# A Minibinder Against the Helical Face of an ECF Sigma Factor

A lone cysteine sits on a helical face of the target, an RNA polymerase sigma-70 factor of the ECF subfamily from Myxococcota. Aromatic rings lie beside it, and acidic and amide side chains surround the patch. A 69-residue minibinder was modelled against this surface. Every structure and binding outcome described here came from prediction, and none was measured.

Target sequence: MDEDRFQALYAATHARLWAYVYRLTGERAVADDLVQDSYCRLFQLPPGRVRAGAERAYLYRIATNLVTDHHRRRTRLGARLRELLLAHEAAPPRAPEPGEGGELQAIFDRLPRRDAALLWLAYVDGHDHAEMAEILDVKPASVRVLLSRARARLADLLQPESPGNHAYPPALAPSRGPGSRD

Starting binder: SKKEKAKEIRDKLVNGEIKEKESIIEGLDFLIDYSKNKGVRILLKDYKELVEKGSKLSPTFLDMLERNI

Backbone model:
Amino acid sequence: MDEDRFQALYAATHARLWAYVYRLTGERAVADDLVQDSYCRLFQLPPGRVRAGAERAYLYRIATNLVTDHHRRRTRLGARLRELLLAHEAAPPRAPEPGEGGELQAIFDRLPRRDAALLWLAYVDGHDHAEMAEILDVKPASVRVLLSRARARLADLLQPESPGNHAYPPALAPSRGPGSRD
Amino acid sequence: SKKEKAKEIRDKLVNGEIKEKESIIEGLDFLIDYSKNKGVRILLKDYKELVEKGSKLSPTFLDMLERNI
């Protein structure tokens, strides 16, 4: 990647990318490492691999993939440790306590990872739906529906009671969301 | 020469021959001063801060060093 374009992109993206990765991982040291690896991978791409104006979306896609890989490794390790502990009649490993890293992080930890990413990219970072589709490797036509479902799941988690009689509109019909583009 | 020393430091970092935190930081400081590429300097400075916080040398960063130093 051209070094001047890399420097400009780094300056424009680092703080927001870090916050995105931190929100999805819940640990500062993990966010530091994955963000650094994302920039290293982007820097080493052949010239012209990423079309002009698409570098931010590609950077976020790299970071999202690294987050997914990170969680996959932790889930696999946790399951194997539980199996080994049960084989030795040991108590299973305890789940992380709620509230560690704040109440908002605990809610995000209960969402499917794609839903958390959709909500953050749309409403915190303000990416449009075309960019979100590229970041998350989904069909652009799906983003509106996926985001609507993510909002519904978040609302369910925030309700103090689980009422069967609180109807969610299955299709929230947003006019222009924060991530809309011209 | 500085170029030969930079390649020696790169190779030692990549091969795991430099393990102590302070020695890694000294090596990174040399490479920061040596490198003329703005992107490489940004990545080196950023990684130096991670090492100061206790991060390990990541395979991705070591690959970047090998290809660009």

In the starting model, the binder's third helix placed Leu43 against the target's Phe6, Tyr39, Cys40 and Phe43. Binder Val40 and Ile42 extended this nonpolar contact. Farther along, binder Lys53, Ser55 and Ser58 met target Asp32, Asp33 and Asp37, respectively, and the fourth helix lay against target Cys40 and Gln44.

Each trial made one substitution in the template, meaning the best design up to that point. The starting binder served as the first template.

## The loops and the outer rim

Trial 1 made Asn37→Asp in the loop before the binder's third helix, and predicted binding was greatly reduced. The asparagine had rested against target Glu3, whereas the variant could not be placed on the target with confidence. Aspartate has nearly the same shape as asparagine but carries a negative charge, so repulsion from Glu3 and the adjacent target Asp4 was a likely cause.

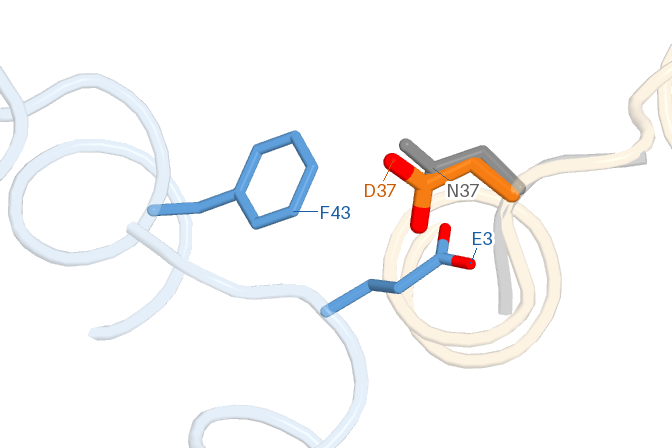
Asn37→Asp is laid onto the template's pose near target Glu3 and Phe43, with the old side chain gray, the new one orange and target residues blue. In every panel, a dashed line is a polar contact in that particular model; the text counts only contacts that most of the models share.

In trial 2, Ser58→Tyr, in the loop before the fourth helix, was predicted to be very harmful. Serine had formed a hydrogen bond with target Asp37, and no reliable complex emerged with tyrosine. Both residues carry a hydroxyl, but tyrosine holds it at the far end of a ring, probably too far out to make the same bond.

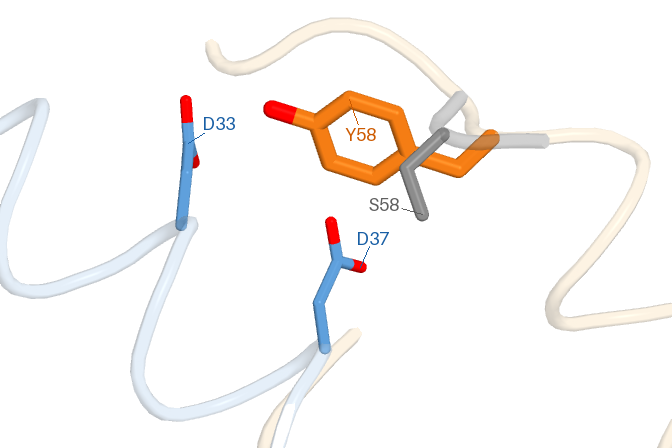
Ser58→Tyr is overlaid on the template's pose beside target Asp33 and Asp37.

Trial 3 introduced Arg67→Glu in the fourth helix and sharply reduced predicted binding. The arginine had only grazed target Gln44, yet the variant had no dependable docking position. So faint a contact did not explain the result. Reversing a positive charge may have been costly near an acidic surface.

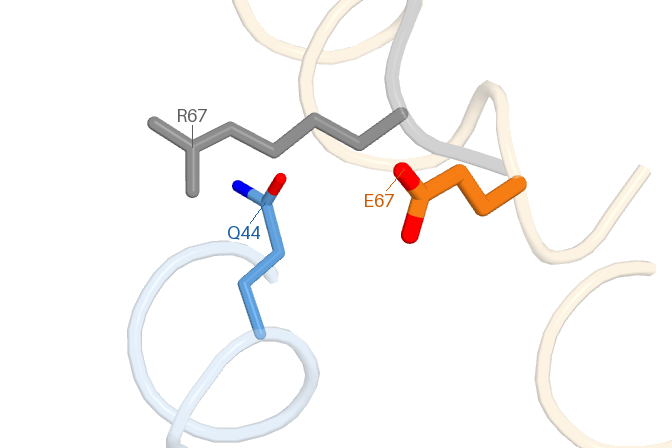
Arg67→Glu is superimposed on the template's pose near target Gln44.

## The aromatic patch

Trial 4 tested Leu43→Phe in the third helix, a substitution predicted to be strongly harmful. Leucine had nestled among target Phe6, Tyr39, Cys40 and Phe43, with a backbone hydrogen bond to Gln36. With phenylalanine, the binder's placement became uncertain. An aromatic patch can seem to invite another ring, but this one probably had room for a compact, branched side chain and little more.

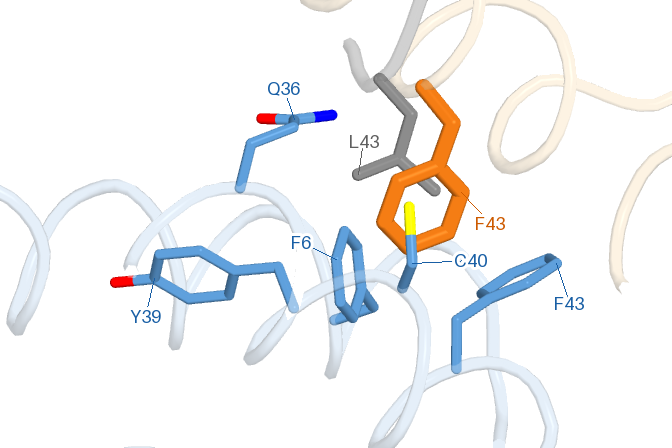
Binder Leu43→Phe is shown among target Phe6, Gln36, Tyr39, Cys40 and Phe43.

Trial 5 changed the neighboring residue, Ile42→Trp, and predicted binding was again much reduced. Isoleucine had lain against target Gln7 and Tyr10, while tryptophan yielded no trustworthy arrangement. The broad indole may have been a poor match for a surface that suited isoleucine's short, branched shape.

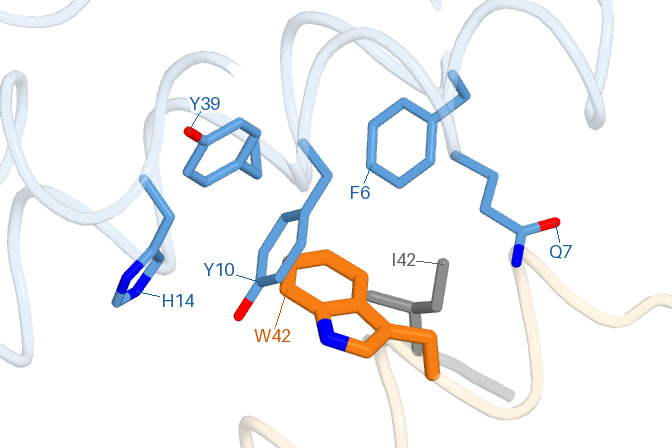
Ile42→Trp is laid onto the template's pose with target Phe6, Gln7, Tyr10, His14 and Tyr39.

## The fourth helix and the loop before it

Thr60→Asp, in trial 6, was predicted to be highly harmful. Threonine, early in the fourth helix, had touched target Asp37 and Cys40, and its replacement left the complex poorly defined. The substitution removed a methyl group and would have brought a carboxylate up against that of Asp37. Lost packing and repulsion could both have contributed.

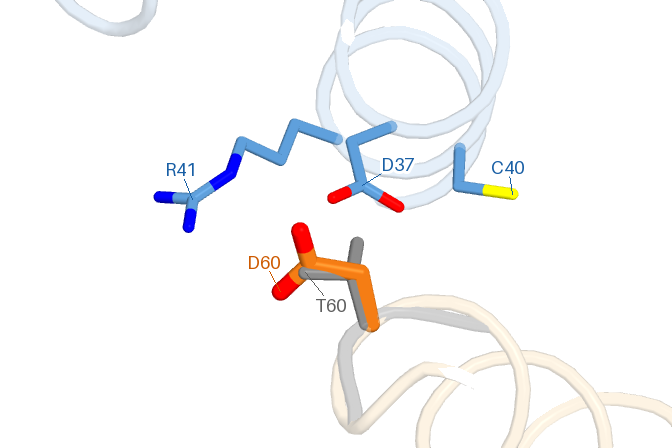
Thr60→Asp is overlaid on the template's pose beside target Asp37, Cys40 and Arg41.

Trial 7 made Met64→Ser one helical turn farther on, and predicted binding was severely reduced. Methionine had leaned on target Gln44, but the serine variant gave no convincing fit. Serine was probably too short to span the gap, and its lower preference for helices may have added to the cost.

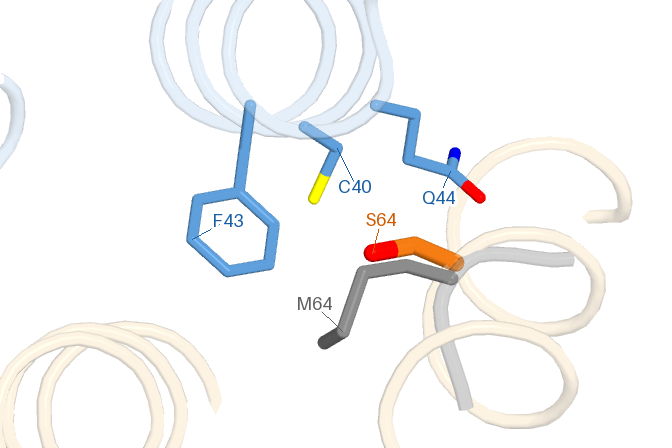
Met64→Ser is superimposed on the template's pose near target Cys40, Phe43 and Gln44.

Trial 8 returned to the loop with Ser58→Gln, which was predicted to be very harmful. The template's hydrogen bond to target Asp37 gave way to a model too uncertain to read. Glutamine and tyrosine can both donate hydrogen bonds, so their shared result suggested that serine's small size mattered along with its polarity.

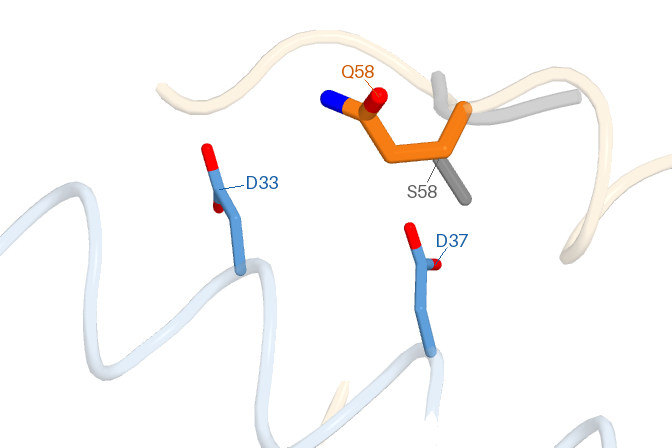
Ser58→Gln is laid onto the template's pose next to target Asp33 and Asp37.

## The target's amino-terminal helix

In trial 9, Lys38→Gln at the start of the binder's third helix reduced predicted binding, though less severely than the preceding substitutions. Lysine had made a salt bridge with target Asp4 and a backbone hydrogen bond to Glu3. The variant's contacts could not be assigned reliably. Glutamine offers the same backbone but no charge, which made loss of the salt bridge the simplest explanation.

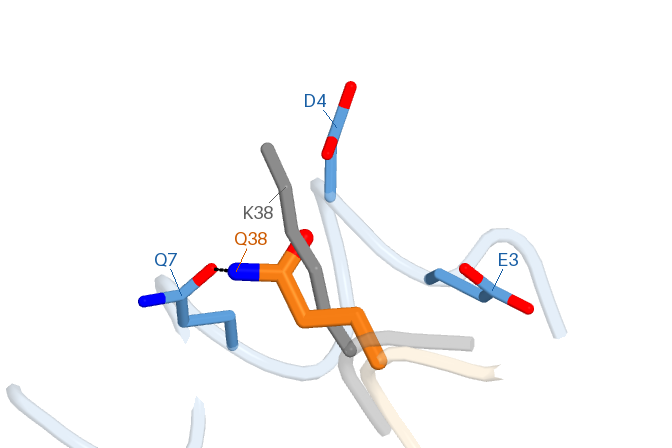
Lys38→Gln is shown with target Glu3, Asp4 and Gln7.

Trial 10 tested Ile42→Met, and predicted binding was greatly reduced. Isoleucine's packing against target Gln7 and Tyr10 was not replaced by any well-defined interface. Methionine is nonpolar and similar in volume, but unbranched and flexible. Together with the tryptophan result, this suggested that the position depended on shape as well as hydrophobicity.

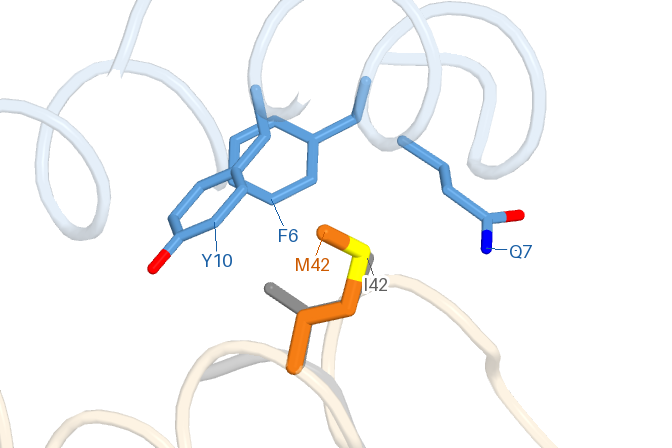
Ile42→Met appears beside target Phe6, Gln7 and Tyr10.

## The surface around target Gln44

Trial 11 placed Thr60→Trp in the fourth helix and was predicted to be harmful. Where threonine had touched target Asp37 and Cys40, tryptophan lay against Asp37 and Arg41 and made a backbone hydrogen bond to Gln44. The new contacts apparently did not make up for leaving the cysteine. Bulk cost less here than aspartate's negative charge had, but the small, neutral threonine outperformed both.

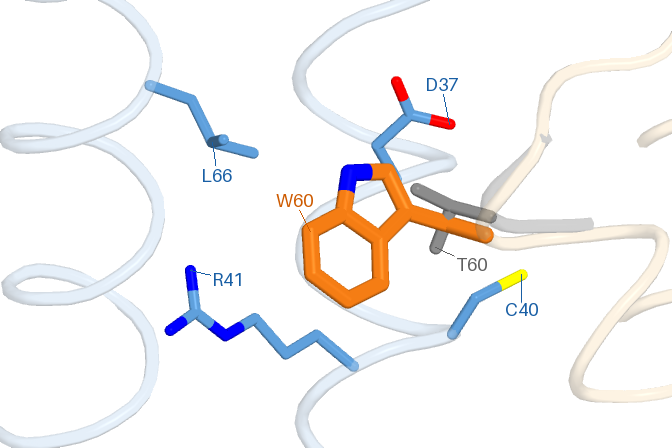
Thr60→Trp is shown with target Asp37, Cys40, Arg41 and Leu66.

With Arg67→Gly in trial 12, predicted binding was heavily reduced. Arginine's contact with target Gln44 had been marginal, yet the glycine variant could not be docked with any certainty. The contacts again offered little explanation. Both glutamate and glycine removed a positive charge, so arginine may have supplied longer-range attraction or supported the binder's own fold. The starting binder remained the template.

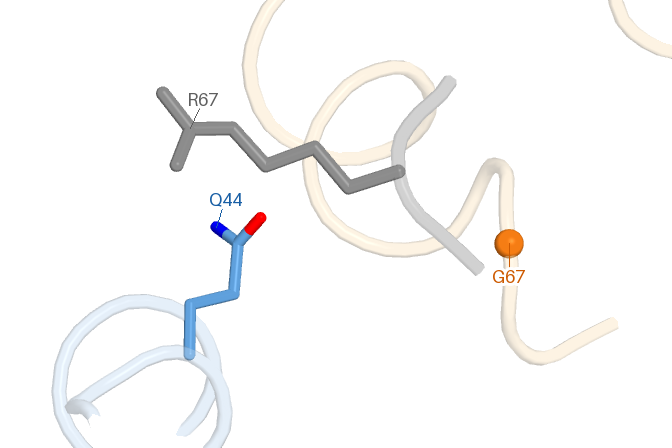
Arg67→Gly is overlaid on the template's pose near target Gln44.

## The second helix, behind the binding face

Trial 13 made Gly27→Ala in the second helix, and predicted binding was improved. Neither residue had a consistent contact with the target, so the gain could not be traced to a direct interaction. Alanine favors helices much more than glycine does and may have steadied the scaffold behind the binding face. The Ala27 variant became the template.

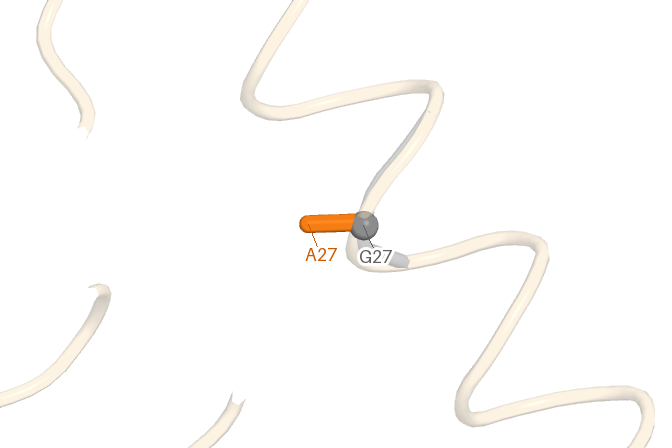
Gly27→Ala is shown with no target residue close enough to be drawn.

## Between target Tyr10 and Gln36

Trial 14 added Asp46→Asn in the third helix, and the substitution was predicted to be helpful. In the Ala27 template, aspartate had hydrogen bonded to target Tyr10 and rested against it. Asparagine kept that hydrogen bond, gained one to target Gln36 and packed against the glutamine instead.

An amide can both donate and accept hydrogen bonds, whereas a carboxylate only accepts them, and this probably helped asparagine link the two target helices. Removing a negative charge near an acidic surface may also have contributed. The template now carried Gly27→Ala + Asp46→Asn.

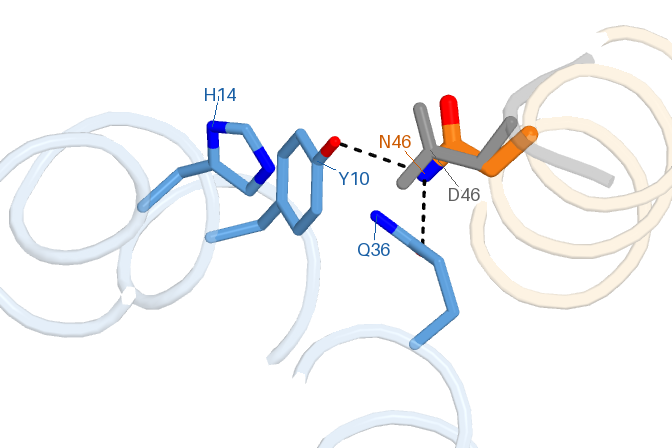
Asp46→Asn is shown with target Tyr10, His14 and Gln36.

## From the second helix into the third

Trial 15 tested Asp33→Lys in the binder's second helix, and predicted binding was essentially unchanged. Neither side chain engaged the target in a lasting way. Making the binder more positive thus appeared insufficient in itself, at least at a position with no acidic partner on the target. The substitution was not kept.

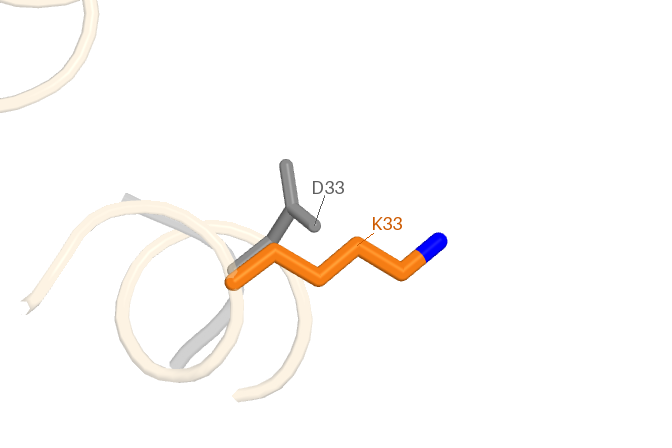
Binder Asp33→Lys is shown with no target residue near enough to appear.

In trial 16, Ser35→Met in the following loop was predicted to be harmless. The position had no regular contact with the target before or after, which probably explained its tolerance of a longer, nonpolar side chain. With no clear gain, the template retained serine.

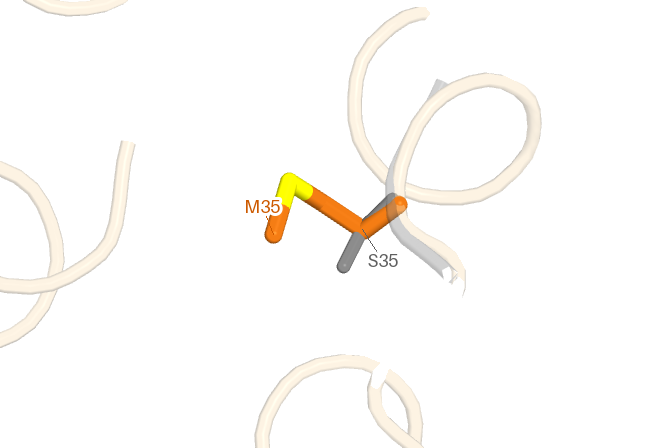
Ser35→Met is shown with no target residue within drawing range.

Trial 17 made Gly39→Trp near the start of the third helix, and predicted binding was greatly reduced. Glycine had only brushed target Glu3, Phe6 and Phe43, while tryptophan pressed against Met1, Phe6, Leu42 and Phe43. Elsewhere, binder Asn37 gained a hydrogen bond to target Glu3, and binder Met64 and Asn68 came to rest on target Phe43. Binder Leu43, however, lost its contact with target Phe6.

The indole may have acted as a wedge, adding contacts around the edge while disturbing the fit at the center. The template kept its glycine.

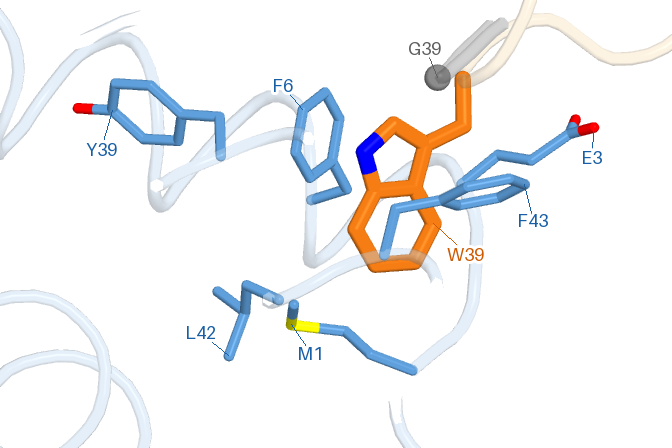
Gly39→Trp is shown among target Met1, Glu3, Phe6, Tyr39, Leu42 and Phe43.

## The whole interface

The best design was that of trial 14, carrying Gly27→Ala + Asp46→Asn. Its predicted binding was greatly improved over the start, and its interface was modelled with confidence.

Final binder: SKKEKAKEIRDKLVNGEIKEKESIIEALDFLIDYSKNKGVRILLKNYKELVEKGSKLSPTFLDMLERNI

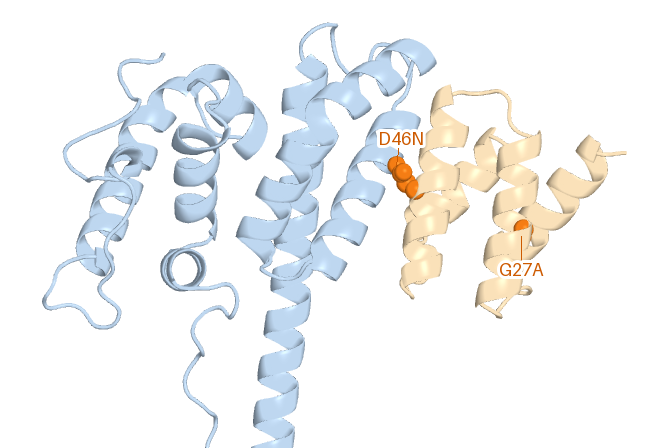
The final complex is shown with the target pale blue, the binder pale orange and the side chains that differ from the start as orange spheres.

The predictions favored a closely fitted nonpolar center. Binder Leu43 sat against target Cys40 and its aromatic neighbors, flanked by Val40 on target Phe43 and the branched Ile42 on target Phe6, Gln7 and Tyr10. Glycine at binder position 39 appeared to leave room for this packing. On the fourth helix, the models preferred a small, neutral Thr60 and a long, nonpolar Met64 against target Cys40 and Gln44.

Around that center, they favored positive or neutral polar partners for the target's acids. Binder Lys38 paired with target Asp4, binder Asn37 lay against target Glu3, and the short binder Ser58 bonded to target Asp37. Binder Tyr47, Lys53 and Ser55 met target Asp37, Asp32 and Asp33, respectively, although no trial varied them. An amide at binder position 46 linked target Tyr10 and Gln36. Binder Ala27 and Arg67 were also preferred, for reasons the contacts did not reveal.

The substitutions to avoid, according to these predictions, were new carboxylates at binder positions 37, 60 and 67, large rings at 39, 42, 43, 58 and 60, and loss of the positive charge at 38 or 67. Even methionine at 42, glutamine at 58 and serine at 64 carried a large predicted cost, suggesting that this surface selects for side-chain length and shape as well as chemistry.